# Side-chain swaps in a minibinder against a tetratricopeptide repeat protein

The target is a bacterial tetratricopeptide repeat protein.

Target sequence: MSTDDKKQEAMELVSKAYQHHMRGEVDRAIELYSKSLELHRTPEAYTYRGWARSFQKDFDAAIADCHRAIDLDPEYGNPYNDIGAYYLELGQYEDTIPWLHMALKAKRYESYCYPHYNLGRVYEALDKLELALDHYRSAVLENPGYALAVKAVERVKEKLSVCSRG

Starting minibinder sequence: MLSQSEQADVIGEFRQKMFNLYKEVKDDGADAEEIIQKIKDLLQEVLDMPEVSPAAKRAGQFYANYYISKVEEADRAR

Computed backbone of the complex, before any changes:
């Protein structure tokens, strides 16, 4: 099988894996992502497999896949954001911060609304409400249609208003 | 204390240096024991920085452990 044939088959396997993942068939998705990676390694396929592994609460494996993606392309922001999100799920709030800032510095086409939103969540959990509001506002500035971030701005403004009264 | 952006720069540079060291073993046949010691020395430099947060130091420790494992893997494959 030529190198071009392997790349084409790997792309088709990622597409099939994604469809299984969206249907909740997580074990099958991981299997197909793994077969794709055996044929041709891409940062995207590692990141997708890590994401699928997080649905099984296997955060160690999910984070390992993010690092494999980073090794292939350190300017790809998605795996840095995902590591931060996985630490958030684990309740390791302070550990998320350096990873989310690495996502903000990555140069590939990355939606910075996500790491800003996640930093907002971290600072809110740490009861640093002014910092949380700053990041939620940055998320809204990056994507005004980001409903979760818009709601978070209003929620934190109300919390700050209550603290101010008393 | 460094800003969070500056700390991300420190950890990113640290990762890049360790990746390059790992590639010296994998691609160039460098001595694994010497390279592992260099990775440990780089980690110690970051751990000794009072201006870097404990969380960023833990990220640095993770990278050191990750790349030492990669060096050992590459050495066994030779």
């Amino acid at each position: 099988m030529s190198t071009d044939d392997k790349k084409q088959e790997a792309m088709e396997l990622v597409s099939k894996a994604y469809q299984h993942h969206m249907r909740g068939e997580v074990d099958r998705a991981i299997e197909l992502y793994s077969k794709s990676l055996e044929l041709h390694r891409t940062p995207e396929a590692y990141t997708y497999r890590g994401w699928a592994r997080s649905f099984q609460k296997d955060f160690d494996a999910a984070i390992a896949d993010c690092h494999r993606a980073i090794d292939l392309d350190p300017e790809y922001g998605n795996p840095y954001n995902d590591i931060g999100a996985y630490y958030l799920e684990l309740g390791q709030y302070e550990d998320t911060i350096p990873w989310l800032h690495m996502a903000l510095k990555a140069k590939r086409y990355e939606s910075y609304c996500y790491p800003h939103y996640n930093l907002g969540r971290v600072y809110e959990a740490l009861d640093k409400l002014e910092l949380a509001l700053d990041h939620y506002r940055s998320a809204v500035l990056e994507n005004p249609g980001y409903a979760l971030a818009v709601k978070a701005v209003e929620r934190v403004k109300e919390k700050l208003s209550v603290c101010s009264r008393g | 204390m460094l800003s969070q952006s500056e700390q991300a720069d420190v950890i990113g540079e640290f990762r890049q240096k360790m990746f390059n060291l790992y590639k010296e073993v994998k691609d160039d046949g460098a001595d694994a024991e010497e390279i592992i010691q260099k990775i440990k020395d780089l980690l110690q430099e970051v751990l000794d920085m009072p201006e870097v947060s404990p969380a960023a130091k833990r990220a640095g420790q993770f990278y050191a452990n990750y790349y030492i494992s990669k060096v050992e893997e590459a050495d066994r494959a030779r």

Every structure and outcome here comes from comparing predicted complexes, and none is measured.

## Helix 3 and the target's H67, D71 and W99

Candidate 1 makes the swap Y67K in the binder's helix 3, where the tyrosine hydrogen-bonds to target D71. Does it weaken or strengthen binding?

Result: It greatly weakens predicted binding, and the starting design remains the incumbent. The binder cannot be placed with confidence. Lysine could in principle pair with aspartate, so the tyrosine ring probably supplies something that charge cannot.

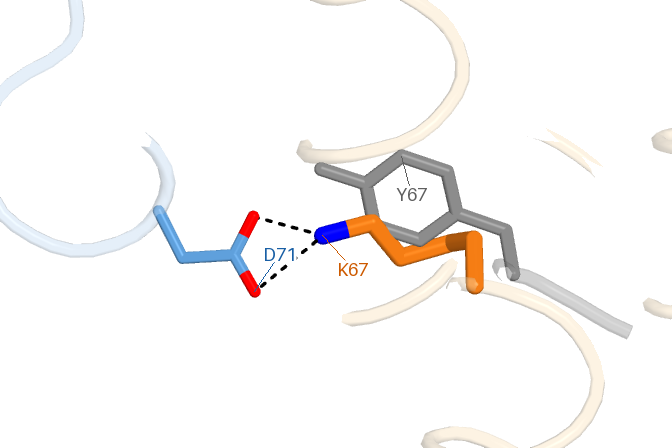
Y67K beside target D71, with the old side chain gray, the new one orange and the target's residues blue. In every panel, a dashed line is a polar contact in that particular model; the description keeps to bonds found in a majority of the models.

Candidate 2 changes binder A59, which rests against target W99. Predict the consequence of A59S for target engagement.

Result: Probably much weaker engagement, with no reliable bound arrangement, so alanine stays. A hydroxyl may be costly to bury against the tryptophan without a hydrogen-bond partner.

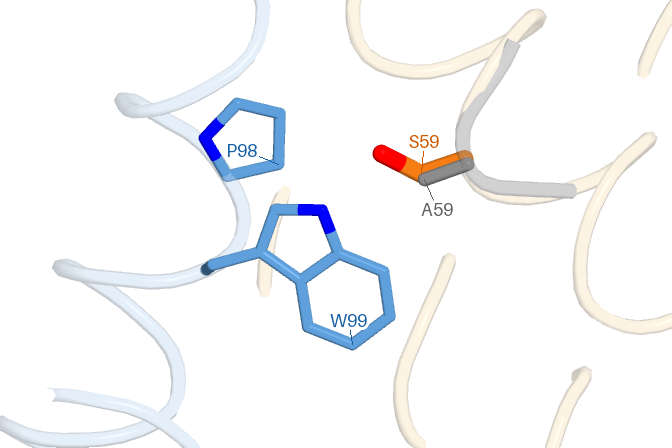
A59S with target P98 and W99.

Binder Y66 lies against target H67 and hydrogen-bonds to target D71. In candidate 3, would Y66R tighten or loosen the grip?

Result: Tighten it, as modelled, and this becomes the incumbent. R66 keeps the histidine contact and forms a salt bridge with D71, as binder K70 now does too. Binder I11 gains target P98, while binder D9 loses its packing against target K105. Positive charge around the aspartate is the likely benefit.

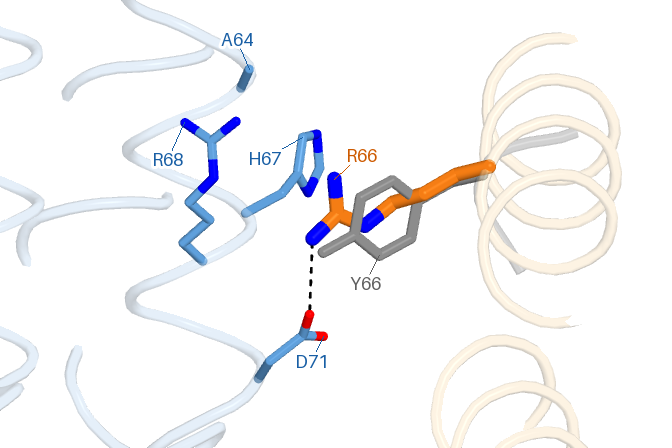
Y66R with target A64, H67, R68 and D71.

Candidate 4 combines R66Y and K70Q, replacing the binder residues that form salt bridges with target D71. Will the binder engage more strongly?

Result: No, far less strongly in the prediction. Y66 resumes its earlier contacts, the shifts at binder D9 and I11 reverse, and Q70 finds no lasting partner. The drop exceeds the previous gain, suggesting that losing the lysine adds to the cost.

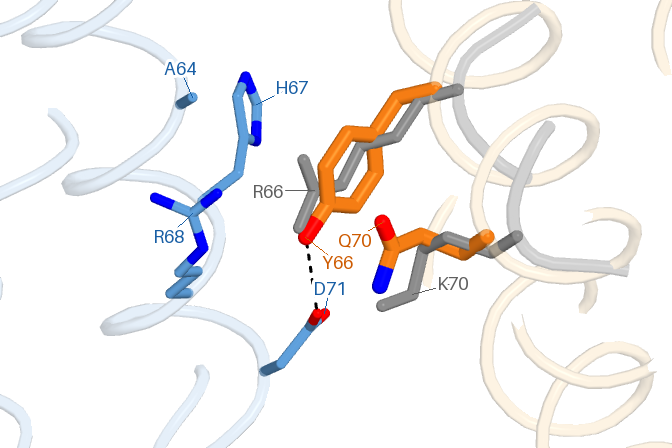
R66Y and K70Q with target A64, H67, R68 and D71.

Candidate 5 pairs F62Y with Y63F. Both old binder rings touch target H67, and Y63 also meets target W99. Does the pair weaken or strengthen binding?

Result: It strengthens computed binding, and both swaps carry forward. Y62 adds target I63 and F63 adds target M102, although binder I11 loses target P98. Improved nonpolar packing is plausible, but this comparison cannot divide the credit.

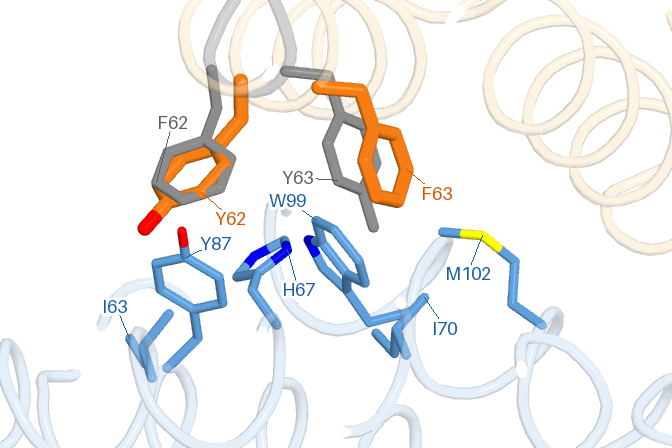
F62Y and Y63F with target I63, H67, W99 and M102.

Candidate 6 alters only binder K70, which has a salt bridge to target D71. Predict the consequence of K70A.

Result: Probably weaker engagement, so lysine stays. Alanine makes no steady contact with the target, and the missing charge pair is the simplest explanation.

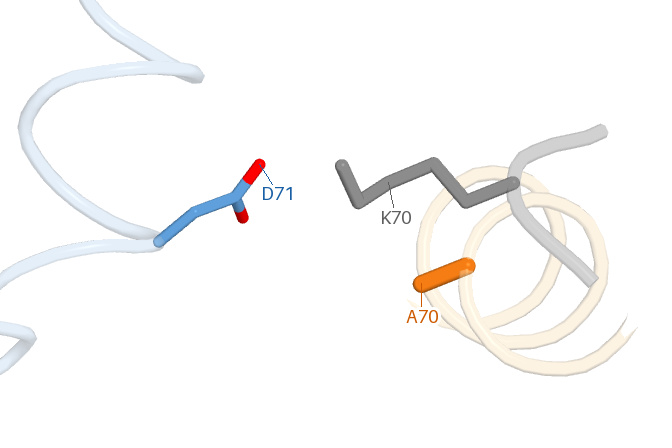
K70A with target D71.

## Around the target's M102

Candidate 7 carries I11L and R66Y. Binder I11, in helix 1, touches target M102, while binder R66 touches target H67 and pairs with target D71. Would these swaps tighten or loosen the grip?

Result: They are predicted to tighten it, and both enter the incumbent. L11 still meets M102, and Y66 now lies along target H67, R68 and D71. Arginine beat tyrosine in candidate 3, but binder positions 62 and 63 have since changed. The ring may fit better in that setting, or leucine may supply the gain; neither swap is tested alone here.

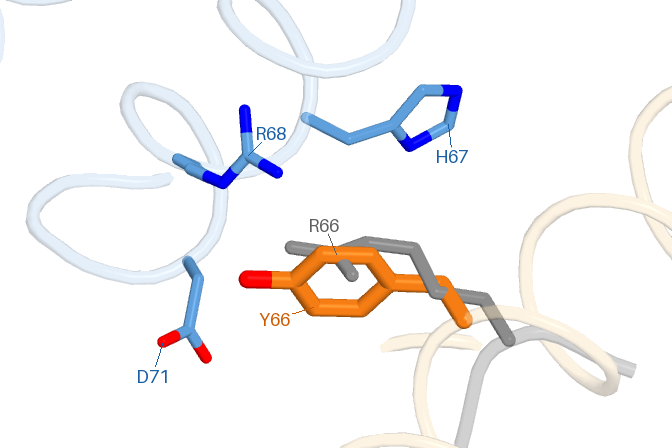
R66Y with target H67, R68 and D71.

Binder F63 nestles among target H67, W99 and M102. In candidate 8, will F63Y let the binder engage more strongly?

Result: No, less strongly as modelled. Y63 keeps H67 and W99 but loses M102, and binder Y66 loses target R68. The hydroxyl seems poorly suited to this largely nonpolar spot, which suggests that Y63F contributes to the gain in candidate 5.

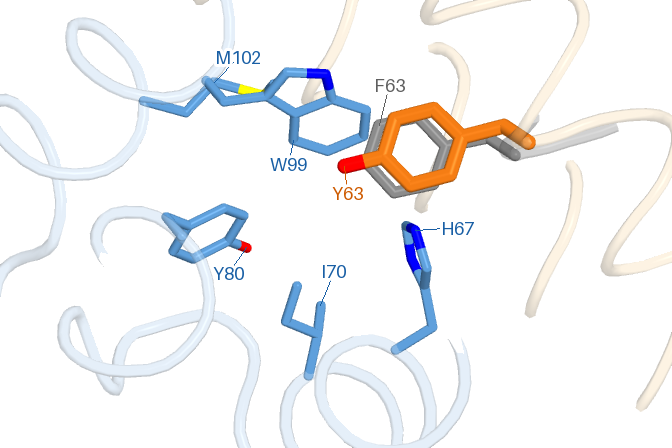
F63Y with target H67, I70, Y80, W99 and M102.

Candidate 9 replaces the same ring, with its contacts to target H67, W99 and M102, through F63L. Does this weaken or strengthen binding?

Result: Neither; predicted binding is about steady, and the incumbent keeps F63. Leucine touches only W99. Binder R15 moves from target P74 to target I70 and forms a salt bridge with target D71, while binder Y66 loses target R68 but gains a hydrogen bond to D71. These new interactions may offset the reduced packing.

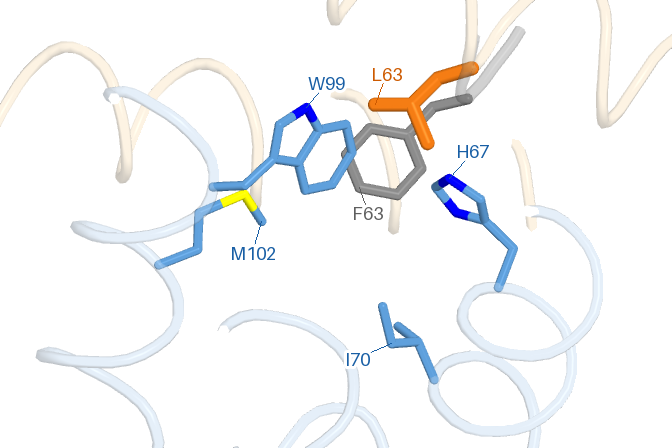
F63L with target H67, I70, W99 and M102.

## The target's charged D71, D95 and K105

Candidate 10 makes R15L and R58K. Binder R15 leans on target P74, in a loop, and binder R58 forms a salt bridge with target D95. Predict the consequence for engagement.

Result: Probably far weaker engagement, so both arginines stay. L15 touches target I70, K58 lies against D95 and keeps the salt bridge, and binder F19 loses target D71. The surviving bridge points toward position 15 as the cause, though neither swap is isolated.

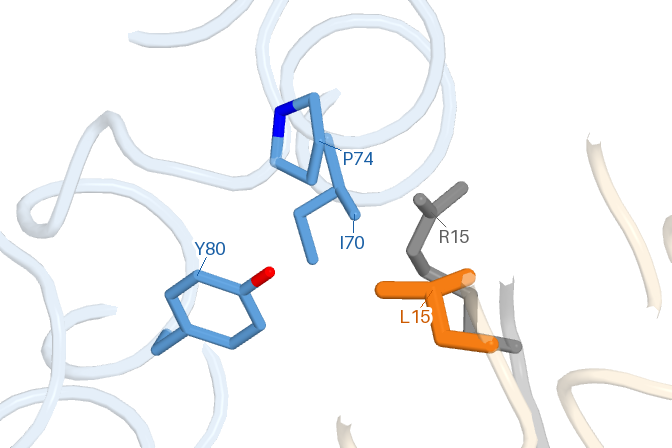
R15L with target I70, P74 and Y80.

Binder D9 touches target K105 and pairs with its charge, while binder Y66 covers target H67, R68 and D71. In candidate 11, would D9W and Y66N tighten or loosen the grip?

Result: Loosen it greatly, by the prediction. W9 touches K105 without a salt bridge, and N66 only grazes H67 and D71. Binder S5 loses its hydrogen bond to K105, and binder F19 parts from D71. Both the lost charge and the lost ring may contribute.

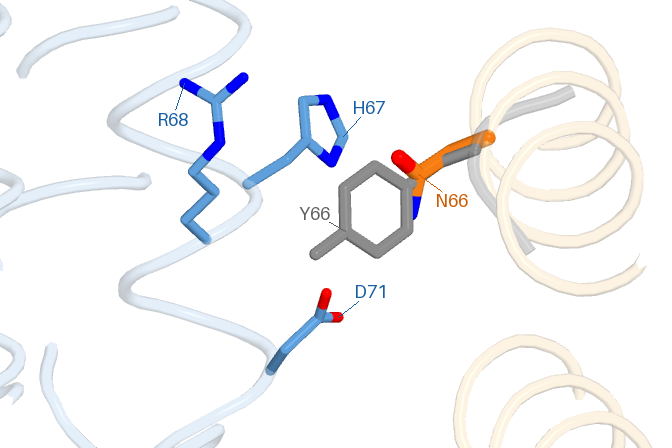
Y66N with target H67, R68 and D71.

Candidate 12 joins Y66E with K70R. Binder Y66 spans target H67, R68 and D71, and in this incumbent binder K70 sits near the similarly charged target R41. Will the binder engage more strongly?

Result: No, it is expected to engage far less strongly. E66 retains only H67, although R70 forms a salt bridge with D71 and binder A59 gains target P98. Trading a broad ring for a negative charge near the aspartate probably outweighs those additions.

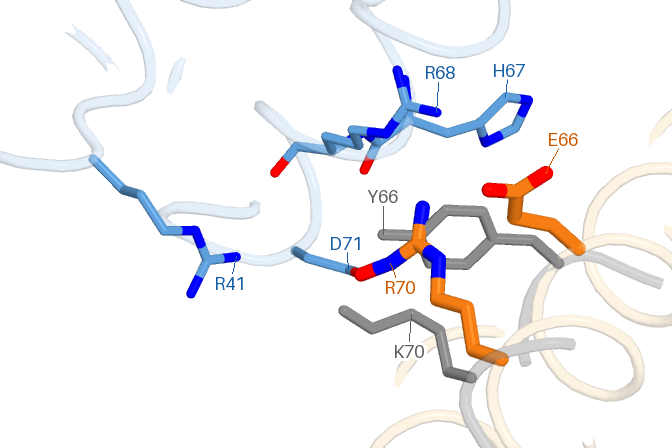
Y66E and K70R with target R41, H67, R68 and D71.

## The packing faces of helices 1 and 3

Candidate 13 introduces A8Q and L11F. Binder A8 sits against target H101, M102 and K105, and binder L11 also meets M102. Do the swaps weaken or strengthen binding?

Result: They sharply weaken predicted binding. No trustworthy placement emerges, so contacts cannot explain the loss. Either larger side chain might crowd helix 1 away from the target.

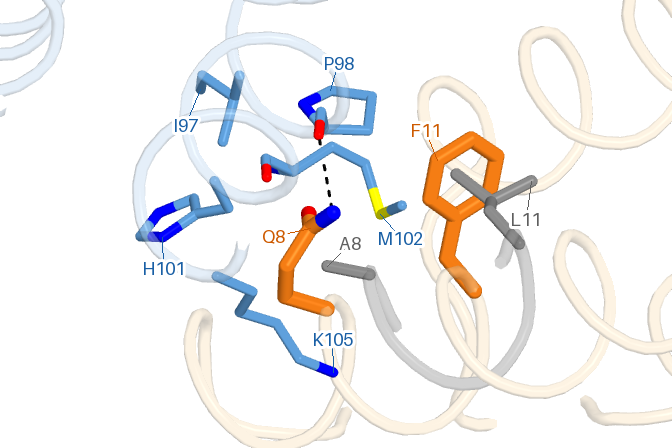
A8Q and L11F with target I97, P98, H101, M102 and K105.

Candidate 14 combines F63Y and Y67K. Binder F63 contacts target H67, W99 and M102, while binder Y67 both touches and hydrogen-bonds to target D71. Predict the consequence for engagement.

Result: Probably much weaker engagement. Y63 again loses M102, and although K67 forms a salt bridge with D71, binder F19 loses that aspartate. Each swap also does harm alone in earlier candidates, and a salt bridge appears to be a poor substitute for this tyrosine.

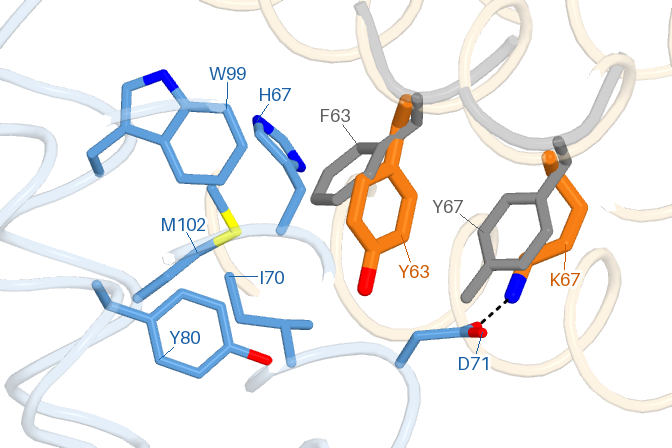
F63Y and Y67K with target H67, D71, W99 and M102.

Candidate 15 makes F63A and Y67F at the same binder sites, the first facing target H67, W99 and M102, the second target D71. Would they tighten or loosen the grip?

Result: Loosen it greatly, as computed, and the incumbent stands. A63 merely brushes H67, and F67 touches D71 without a hydrogen bond. Binder R15 leaves target P74 to touch target I70 and hydrogen-bond with H67, while binder Y66 loses target R68. The new contacts apparently cannot make up for the missing ring, the missing hydroxyl, or both.

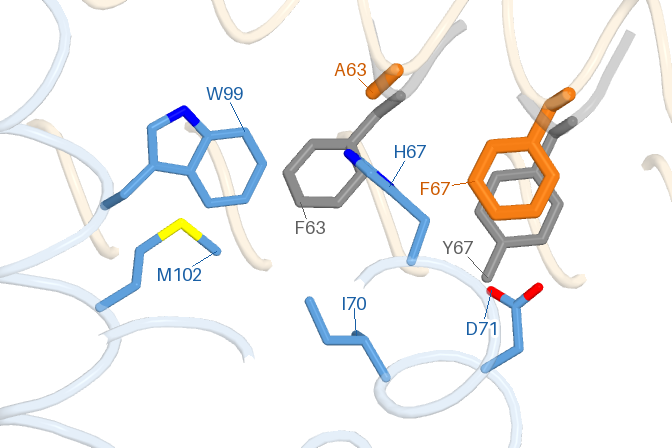
F63A and Y67F with target H67, I70, D71, W99 and M102.

Candidate 16 carries F14L and Y62A. Binder F14 has no consistent target contact, and binder Y62 rests on target I63 and H67. Will the binder engage more strongly?

Result: Yes, more strongly in the prediction, and both swaps are kept. L14 also lacks a steady partner, A62 only skims target H67 and W99, and binder A59 gains target P98. A smaller residue may let helix 3 settle closer, but the contacts do not clearly explain the gain, and either swap could be responsible.

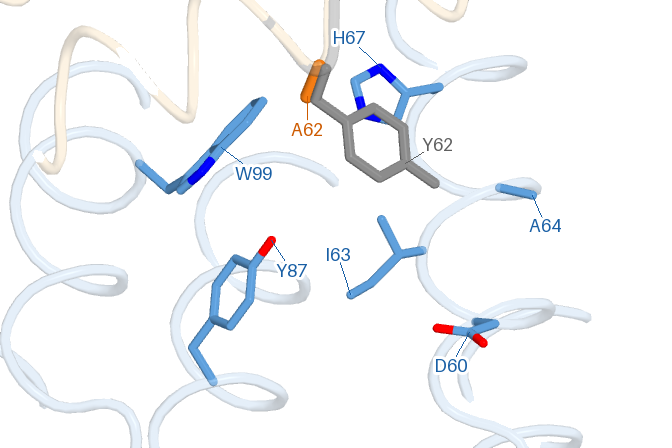
Y62A with target D60, I63, A64, H67, Y87 and W99.

## The whole interface

Candidate 16 is the best overall, with far better predicted binding than the start. Its net swaps are I11L, F14L, F62A and Y63F.

Final sequence: MLSQSEQADVLGELRQKMFNLYKEVKDDGADAEEIIQKIKDLLQEVLDMPEVSPAAKRAGQAFANYYISKVEEADRAR

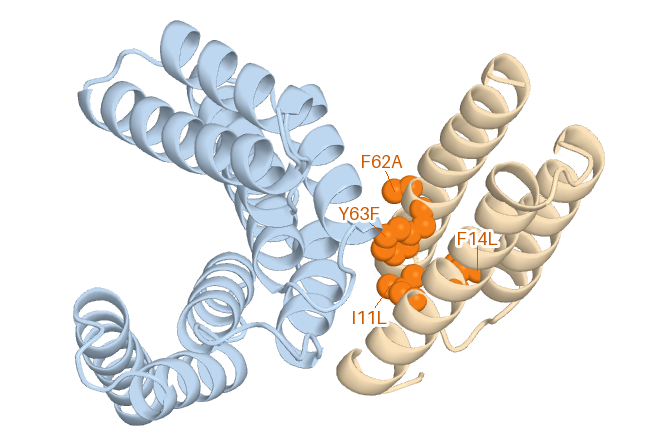
The final complex, with the target pale blue, the binder pale orange and the side chains that differ from the start as orange spheres.

On helix 3, the predictions favor alanine at binder position 59 against target P98 and W99, and a sizeable nonpolar residue at 63. Phenylalanine there reaches target H67, W99 and M102, and leucine does about as well. Position 62 needs no ring, at least alongside L14.

Around target D71, they favor binder Y67 and a large side chain at 66, either tyrosine or arginine depending on its surroundings, with F19 nearby. Lysine at binder position 70 beats alanine where tested, although its salt bridge is absent from the final complex.

On helix 1, the favored design keeps a small A8 and an aliphatic L11 against target M102, and R15 against target P74. Binder S5 and D9 hold target K105, while R58 on helix 3 pairs with target D95. None of these positions is tested alone.

The predictions argue against hydroxyls at binder positions 59 and 63 and against lysine at 67. With less certainty, because the swaps come in pairs, they also disfavor added bulk at 8 and 11, removing the charge at 9 or 15, asparagine or glutamate at 66, and alanine at 63 together with phenylalanine at 67.